The starting design is an 81-residue minibinder that lays two helices against a carrier domain-containing protein from Streptomyces.

Target sequence: MSGLHDEIAQRLSDTLGIDKSLITPDVTFVELKIDSLALVEFSVILDEEYGVPPLHLTPDSTIGEAVALVAAAMTGPAEAAS

Starting binder: SNEDEAVIEFLRQVLKDIDSEIENAEDPKALVKRLERLIKYLEKFVSYMVAQSDSKEAREIMKELLKQAKEKVKKFKKAAS

A model of the two together, with the target as the first chain:
């Protein structure tokens, strides 16, 4: 698992009390029993920790998709190749 | 549009979840602090989604749902003080 995935999984565990072992890249928020309010609270943490713009995550999104959106927001849409 | 309706449904569910948290609050003052942080984020979220919407009706509904969320938290804060 990537380091960002582990950081995000730790934040979910700390904030919402979810067992980290259940937080795998292919699991959805709904499968973790994360409701709409909990998704907003998670989004607050993403804003505070990573400074990301509002992300429209849904309960059907996977943890891997959420990690990918955060990673993209942190690095920006373009990367100079050299 | 489908995206607008998904956002509206999400906000309606957030309102229901706020009611549930207030009803079941174990530490009302701690919950007030959590909800105030959440409201600040919802203001950004709704502003962002309103800017994306082509539908005046959808934008007004999103703004109304945010207003309702803010009112719920304001009333709860007063009751918890």
């Amino acid at each position: 698992m990537s380091g960002l995935h582990d950081e995000i999984a730790q934040r979910l565990s700390d904030t919402l009390g979810i067992d980290k072992s259940l937080i795998t890249p292919d699991v959805t928020f709904v499968e973790l029993k994360i409701d709409s309010l909990a998704l907003v609270e998670f989004s607050v943490i993403l804003d505070e920790e990573y400074g990301v713009p509002p992300l429209h995550l849904t309960p059907d999104s996977t943890i891997g998709e959420a990690v990918a959106l955060v990673a993209a927001a942190m690095t920006g849409p373009a990367e100079a190749a050299s | 549009s489908n995206e607008d309706e998904a956002v509206i449904e999400f906000l309606r569910q957030v309102l229901k979840d706020i009611d549930s948290e207030i009803e079941n609050a174990e530490d009302p003052k701690a919950l007030v602090k959590r909800l105030e942080r959440l409201i600040k984020y919802l203001e950004k979220f709704v502003s962002y989604m309103v800017a994306q919407s082509d539908s005046k009706e959808a934008r007004e509904i999103m703004k109304e749902l945010l207003k309702q969320a803010k009112e719920k938290v304001k009333k709860f804060k007063k009751a918890a003080s």

All structures, and the effect of every change, are inferred from computational predictions rather than measured.

On the binder's first helix, Phe10, Gln13, Val14 and Asp17 gather around target Ser36. Its second helix crosses target Val40 and Val44, pairs basic side chains with target Glu41, Asp47 and Glu48, and reaches the target loop bearing Pro54 and His56. This design is the first running best, and each mutant is built on the running best of the moment.

## Mutant 1: Lys44→Val and Tyr48→Leu

With Lys44→Val and Tyr48→Leu on the binder, predicted affinity falls. Lys44 forms a salt bridge with target Asp47, and Tyr48 rests on target Pro54. The mutant cannot be placed reliably on the target, so the loss of the charge, the ring or both may be responsible.

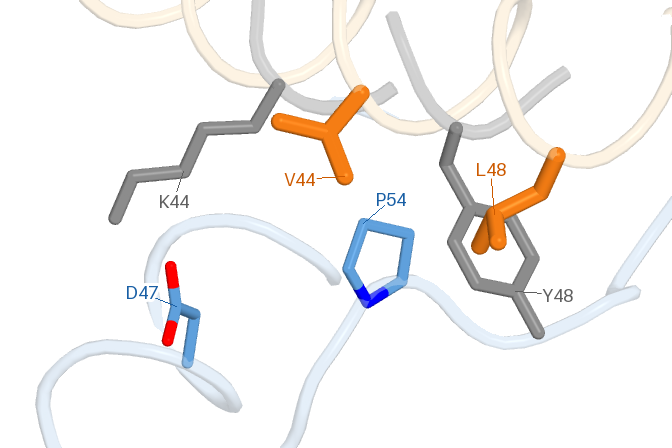
Lys44→Val and Tyr48→Leu, with old side chains in gray, new ones in orange, and target Asp47 and Pro54 in blue. Each close-up shows one of several predicted models, with close polar atoms joined by dashes; the text counts only contacts that most of the models share.

## Mutant 2: Ala6→Glu and Val7→Ile

Ala6→Glu and Val7→Ile are expected to strengthen binding, and both are carried forward. Ala6 has no steady partner, whereas glutamate lies against target His56 and hydrogen-bonds to it. Binder residue 7 only grazes that histidine, before and after. The new bond is a plausible cause, although the two changes are not separated.

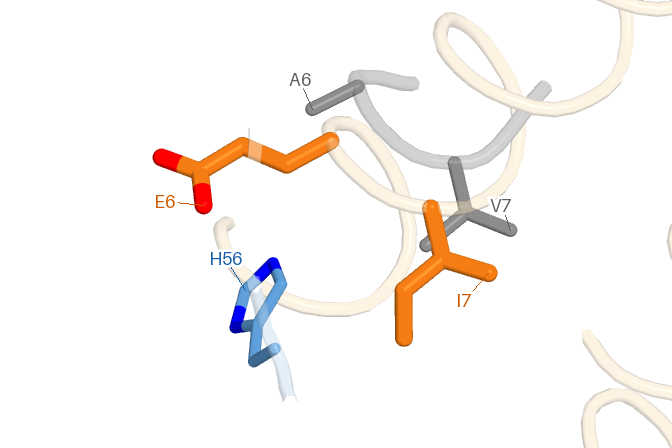
Ala6→Glu and Val7→Ile beside target His56.

## Mutant 3: Glu3→Asp and Tyr48→Phe

With Glu3→Asp and Tyr48→Phe in place, the target is predicted to be engaged about as well as by the running best. The shorter acid still meets target His56, and the ring still covers target Pro53 and Pro54. Neither change is kept.

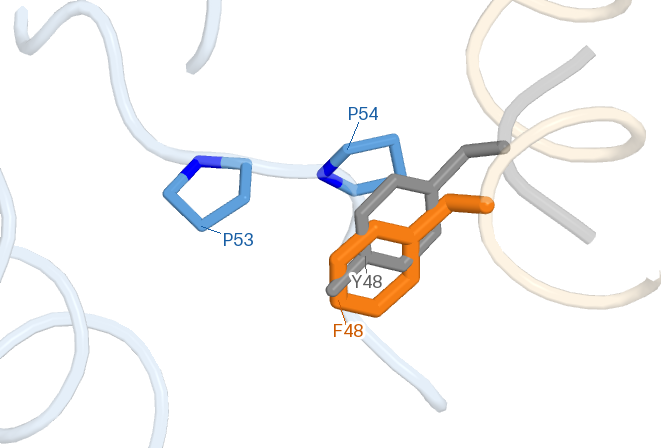
Tyr48→Phe beside target Pro53 and Pro54.

## Mutant 4: Phe10→Ile and Val14→Phe

Computed binding is essentially unaltered by Phe10→Ile and Val14→Phe, so the running best stands. Binder residue 10 leaves target Ser36 and Val40 for Thr58, while residue 14 moves from target Ser36 to Leu37 and Val40. The new ring may compensate for the old by taking over the cover of Val40.

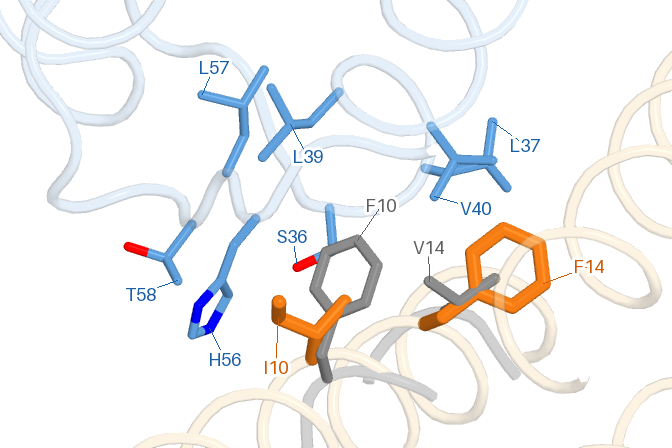
Phe10→Ile and Val14→Phe among target Ser36, Leu37, Val40 and Thr58.

## Mutant 5: Asp17→Trp

Placing Asp17→Trp on the binder lowers predicted affinity sharply and leaves no dependable binding geometry. Despite the like charge of target Asp35 nearby, Asp17 hydrogen-bonds to the backbone of target Ser36 and Leu37. A small carboxylate suits the exposed amides at the start of a helix, and bulky tryptophan probably cannot fill that role.

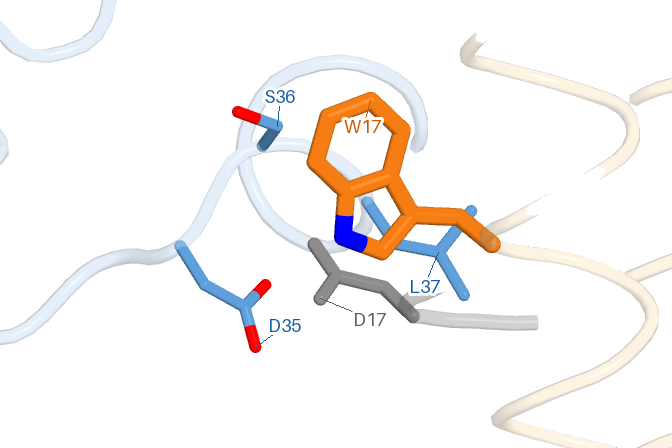
Asp17→Trp with target Asp35, Ser36 and Leu37.

## Mutant 6: Phe10→Tyr and Val14→Ala

Phe10→Tyr with Val14→Ala is expected to weaken binding greatly. Both original residues touch target Ser36, and Phe10 also meets target Val40. Burying a hydroxyl while shrinking a neighbor could spoil this packing, but there is no trustworthy model of the mutant complex to confirm it.

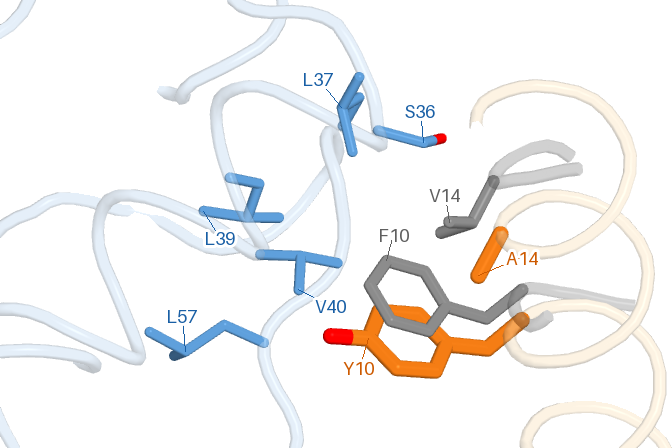
Phe10→Tyr and Val14→Ala near target Ser36, Leu37, Leu39 and Val40.

## Mutant 7: Arg34→Lys

With Arg34→Lys in place, the modelled binder engages the target better and becomes the running best. Lysine keeps the salt bridge to target Glu41 and also packs against that residue. Binder Ile18 now reaches target Leu37 and binder Leu38 reaches target Glu41, although binder Tyr41 leaves target Val40. Since the charge is unchanged, the gain probably comes from fit.

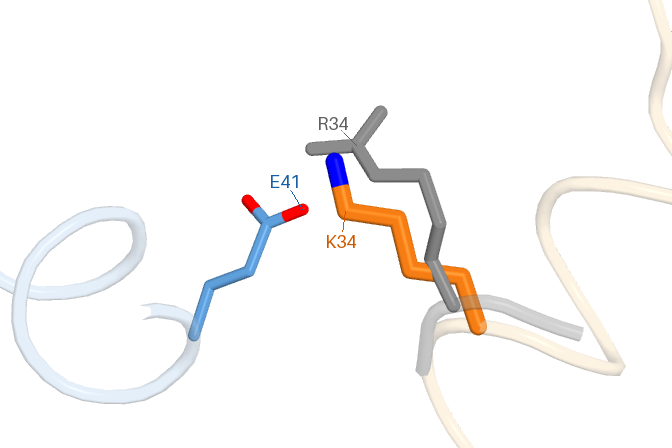
Arg34→Lys beside target Glu41.

## Mutant 8: Tyr41→Leu

Much weaker binding is computed for Tyr41→Leu. Tyrosine spans target Ser43, Val44 and Asp47, whereas leucine meets target Glu41 and Val44. Binder Lys34 also loses its salt bridge, and the hydrogen bonds of binder Asp17 rearrange, suggesting that the broad side chain helps seat both helices.

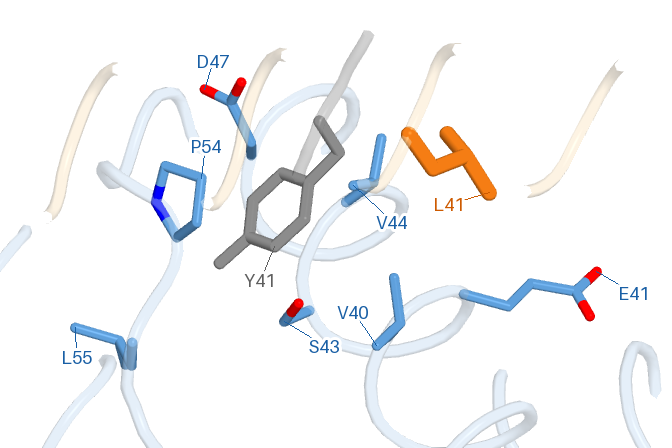
Tyr41→Leu among target Glu41, Ser43, Val44 and Asp47.

## Mutant 9: Ile18→Val and Arg37→Asn

The binder carrying Ile18→Val and Arg37→Asn has lower predicted affinity than the running best. Valine scarcely reaches target Leu37, where isoleucine packs. Asparagine gives up arginine's salt bridge to target Glu48 and most of its contact with target Val44. Either shortening could account for the decline.

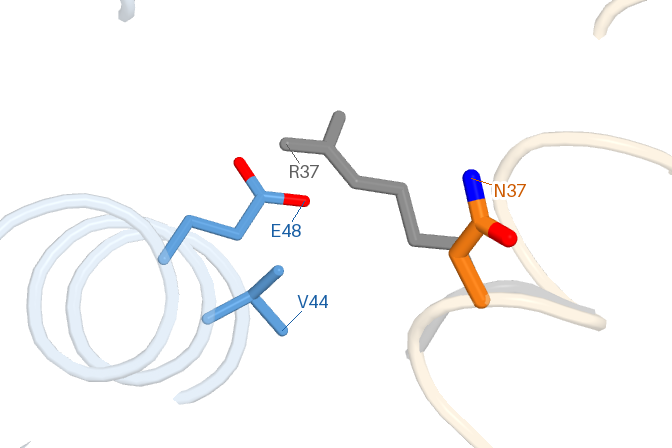
Arg37→Asn with target Val44 and Glu48.

## Mutant 10: Glu6→Ser and Phe45→Tyr

The prediction is that Glu6→Ser and Phe45→Tyr strengthen binding, and both are kept. By this stage Glu6 only brushes target His56, while serine sits against it and forms a hydrogen bond. Tyrosine preserves the ring's contact with target Pro54 and adds its own bond to His56. Holding the histidine from both helices may explain the pair's advantage.

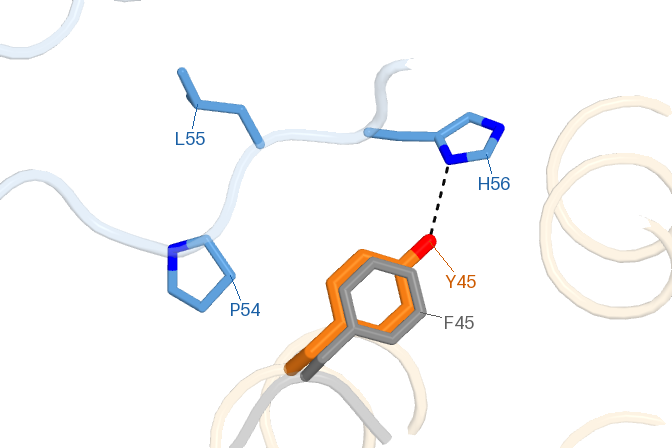
Phe45→Tyr beside target Pro54, Leu55 and His56.

## Mutant 11: Tyr41→Phe and Tyr45→Arg

With Tyr41→Phe and Tyr45→Arg in place, predicted engagement is far worse. Phenylalanine retains the contacts of Tyr41 and adds target Pro53. Arginine abandons target Pro54 and His56 to bond with the backbone of Leu55 and Leu57, and binder Phe10, Lys44 and Tyr48 each lose some packing. The contacts cast suspicion on arginine, but the missing hydroxyl of Tyr41 may also matter.

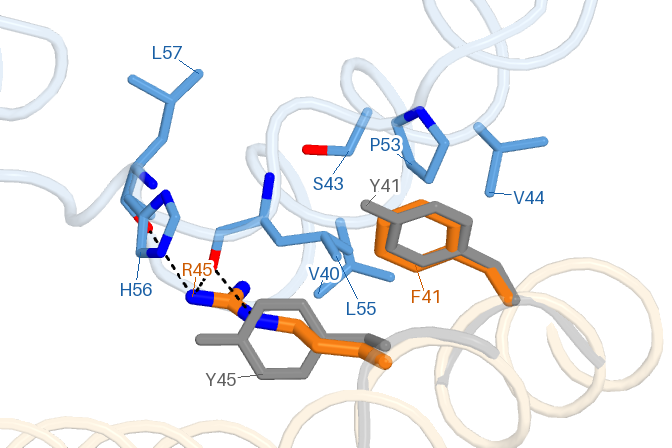
Tyr41→Phe and Tyr45→Arg with target Ser43, Val44, Pro53, Leu55, His56 and Leu57.

## Mutant 12: Tyr41→Ala

For Tyr41→Ala, computed binding is far weaker. Alanine touches target Val44 but no longer reaches Ser43 or Asp47. As with leucine here, binder Lys34 loses its salt bridge and binder Asp17 its bond to the backbone of target Leu37, again implying a shift across the interface.

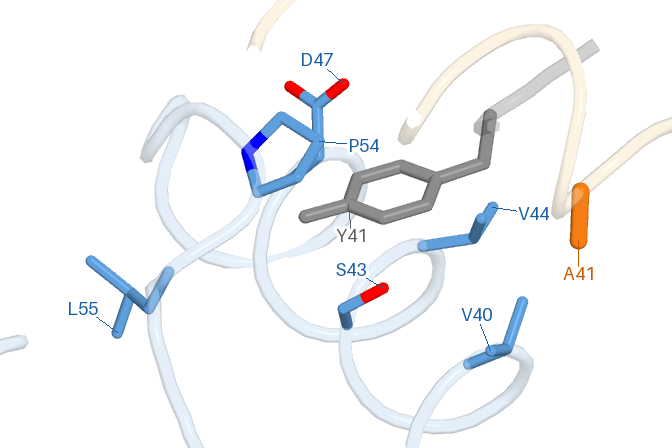
Tyr41→Ala near target Ser43, Val44 and Asp47.

## Mutant 13: Leu42→Gly and Tyr48→Phe

Introducing Leu42→Gly and Tyr48→Phe gives a predicted affinity roughly matching the running best, which stays. Glycine forfeits leucine's contact with target Val40, the ring remains on target Pro53 and Pro54, and binder Phe10 picks up target Pro59. The contacts do not clearly explain why losing leucine costs so little.

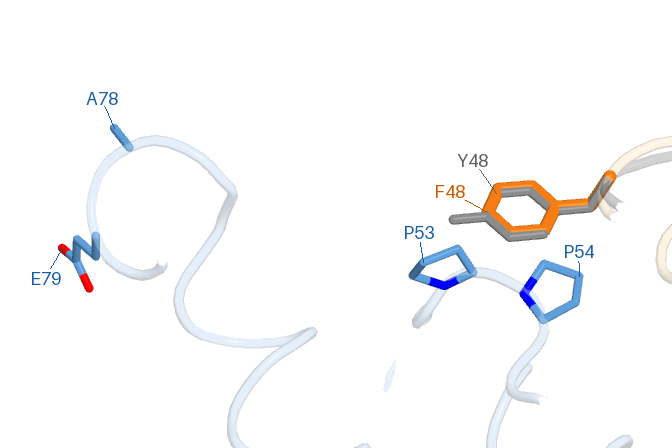
Tyr48→Phe with target Pro53, Pro54, Ala78 and Glu79.

## Mutant 14: Gln52→Asn

Gln52→Asn is expected to leave binding about the same and is not adopted. Neither amide makes lasting contact with the target from this position on the second helix, so length presumably matters little.

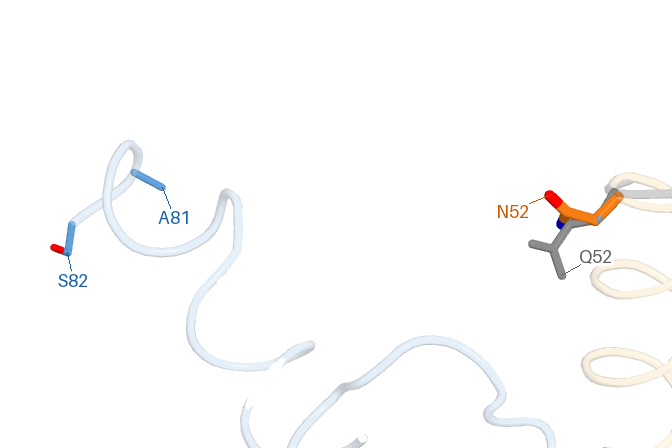
Gln52→Asn with target Ala81 and Ser82.

## Mutant 15: Tyr48→Phe

With Tyr48→Phe alone, the modelled binder holds the target about as well as the running best, and tyrosine is retained. Either ring lies on target Pro53 and Pro54. Aromatic faces pack well against proline, and the hydroxyl appears dispensable.

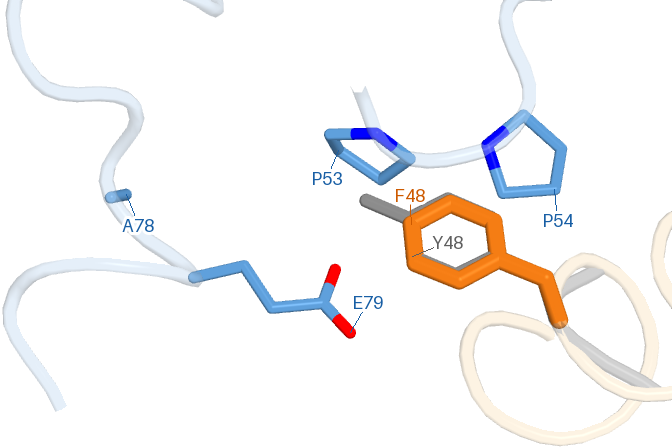
Tyr48→Phe and the target's Pro53, Pro54, Ala78 and Glu79.

## Mutant 16: Phe10→Leu

The calculation for Phe10→Leu gives weaker binding. Phenylalanine covers target Ser36, Leu39 and Val40, while leucine reaches only Ser36. Binder Asp17 also loses its bond to that serine's backbone, and binder Ile18 leaves target Leu37. Unlike Mutant 4, this one has no ring at binder position 14 that might compensate.

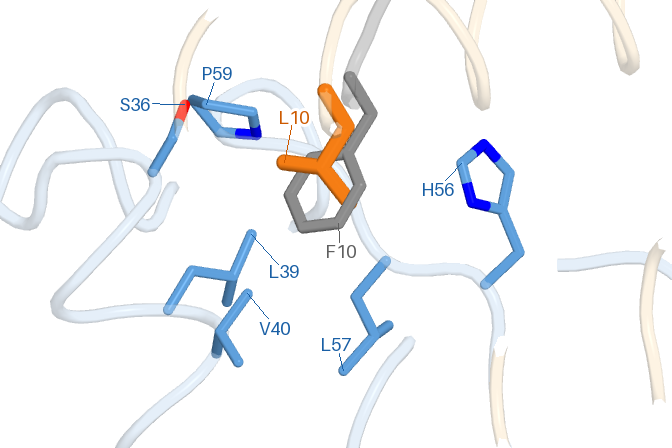
Phe10→Leu among target Ser36, Leu39 and Val40.

## Mutant 17: Val14→Met and Met49→Glu

With Val14→Met and Met49→Glu on the binder, predicted affinity drops steeply. Val14 normally abuts target Ser36, and Met49 lies against target His56. Crowding is possible at position 14, though phenylalanine is tolerated there in Mutant 4, and glutamate puts a charge on a packing surface. No convincing bound arrangement emerges, so the cause remains open.

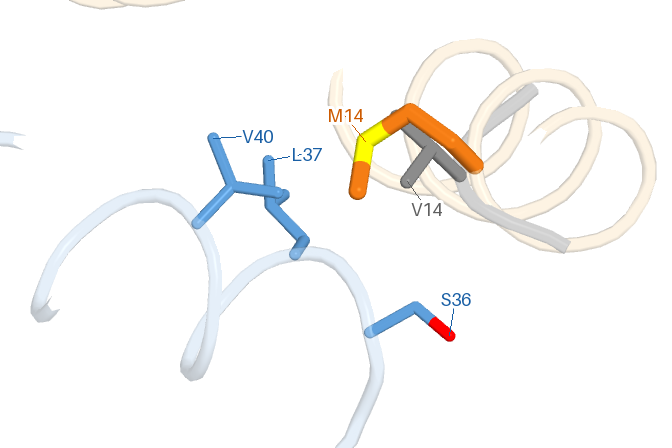
Val14→Met near target Ser36, Leu37 and Val40.

## Mutant 18: Glu21→Arg

Glu21→Arg is predicted to strengthen binding and is kept. Arginine maintains the contact with target Leu37 and adds a salt bridge to target Asp35. Reversing the charge probably helps because that aspartate already has an acid, binder Asp17, close by.

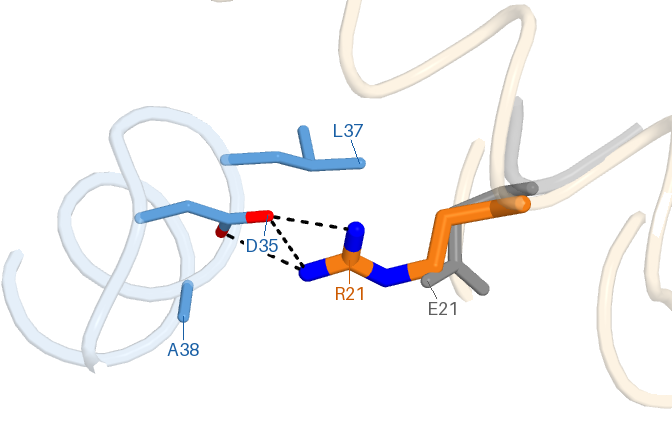
Glu21→Arg beside target Asp35, Leu37 and Ala38.

## The resulting design

Mutant 18 is the overall best, with predicted binding far better than that of the starting design. It carries Ala6→Ser (by way of glutamate), Val7→Ile, Glu21→Arg, Arg34→Lys and Phe45→Tyr.

Final binder: SNEDESIIEFLRQVLKDIDSRIENAEDPKALVKKLERLIKYLEKYVSYMVAQSDSKEAREIMKELLKQAKEKVKKFKKAAS

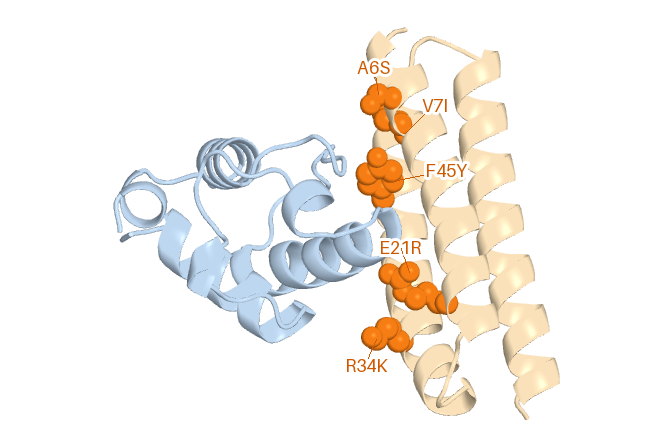
The final complex, with the target in pale blue, the binder in pale orange, and side chains that differ from the start as orange spheres.

## What the target asks of a binder

The predictions favor aromatic cover of the target helix, bordered by positive charge. On the binder, that means tyrosine at 41 and phenylalanine at 10, although Ile10 paired with Phe14 serves about as well. Binder Arg21, Lys34, Arg37 and Lys44 meet target Asp35, Glu41, Glu48 and Asp47 respectively, with only the first two supported by single changes.

Polar groups are favored where they have a definite partner: binder Asp17 at the backbone of target Ser36 and Leu37, and binder Ser6 and Tyr45 together at target His56. The target's Pro53 and Pro54 accept either tyrosine or phenylalanine from binder position 48, and binder positions 42 and 52 appear tolerant.

The predictions argue against leucine or alanine at binder position 41, tryptophan at 17, and an uncompensated loss of the ring at 10. With less certainty, because the changes come in pairs, they also discourage removing the charge at 37 or 44, or placing tyrosine at 10, arginine at 45 or glutamate at 49.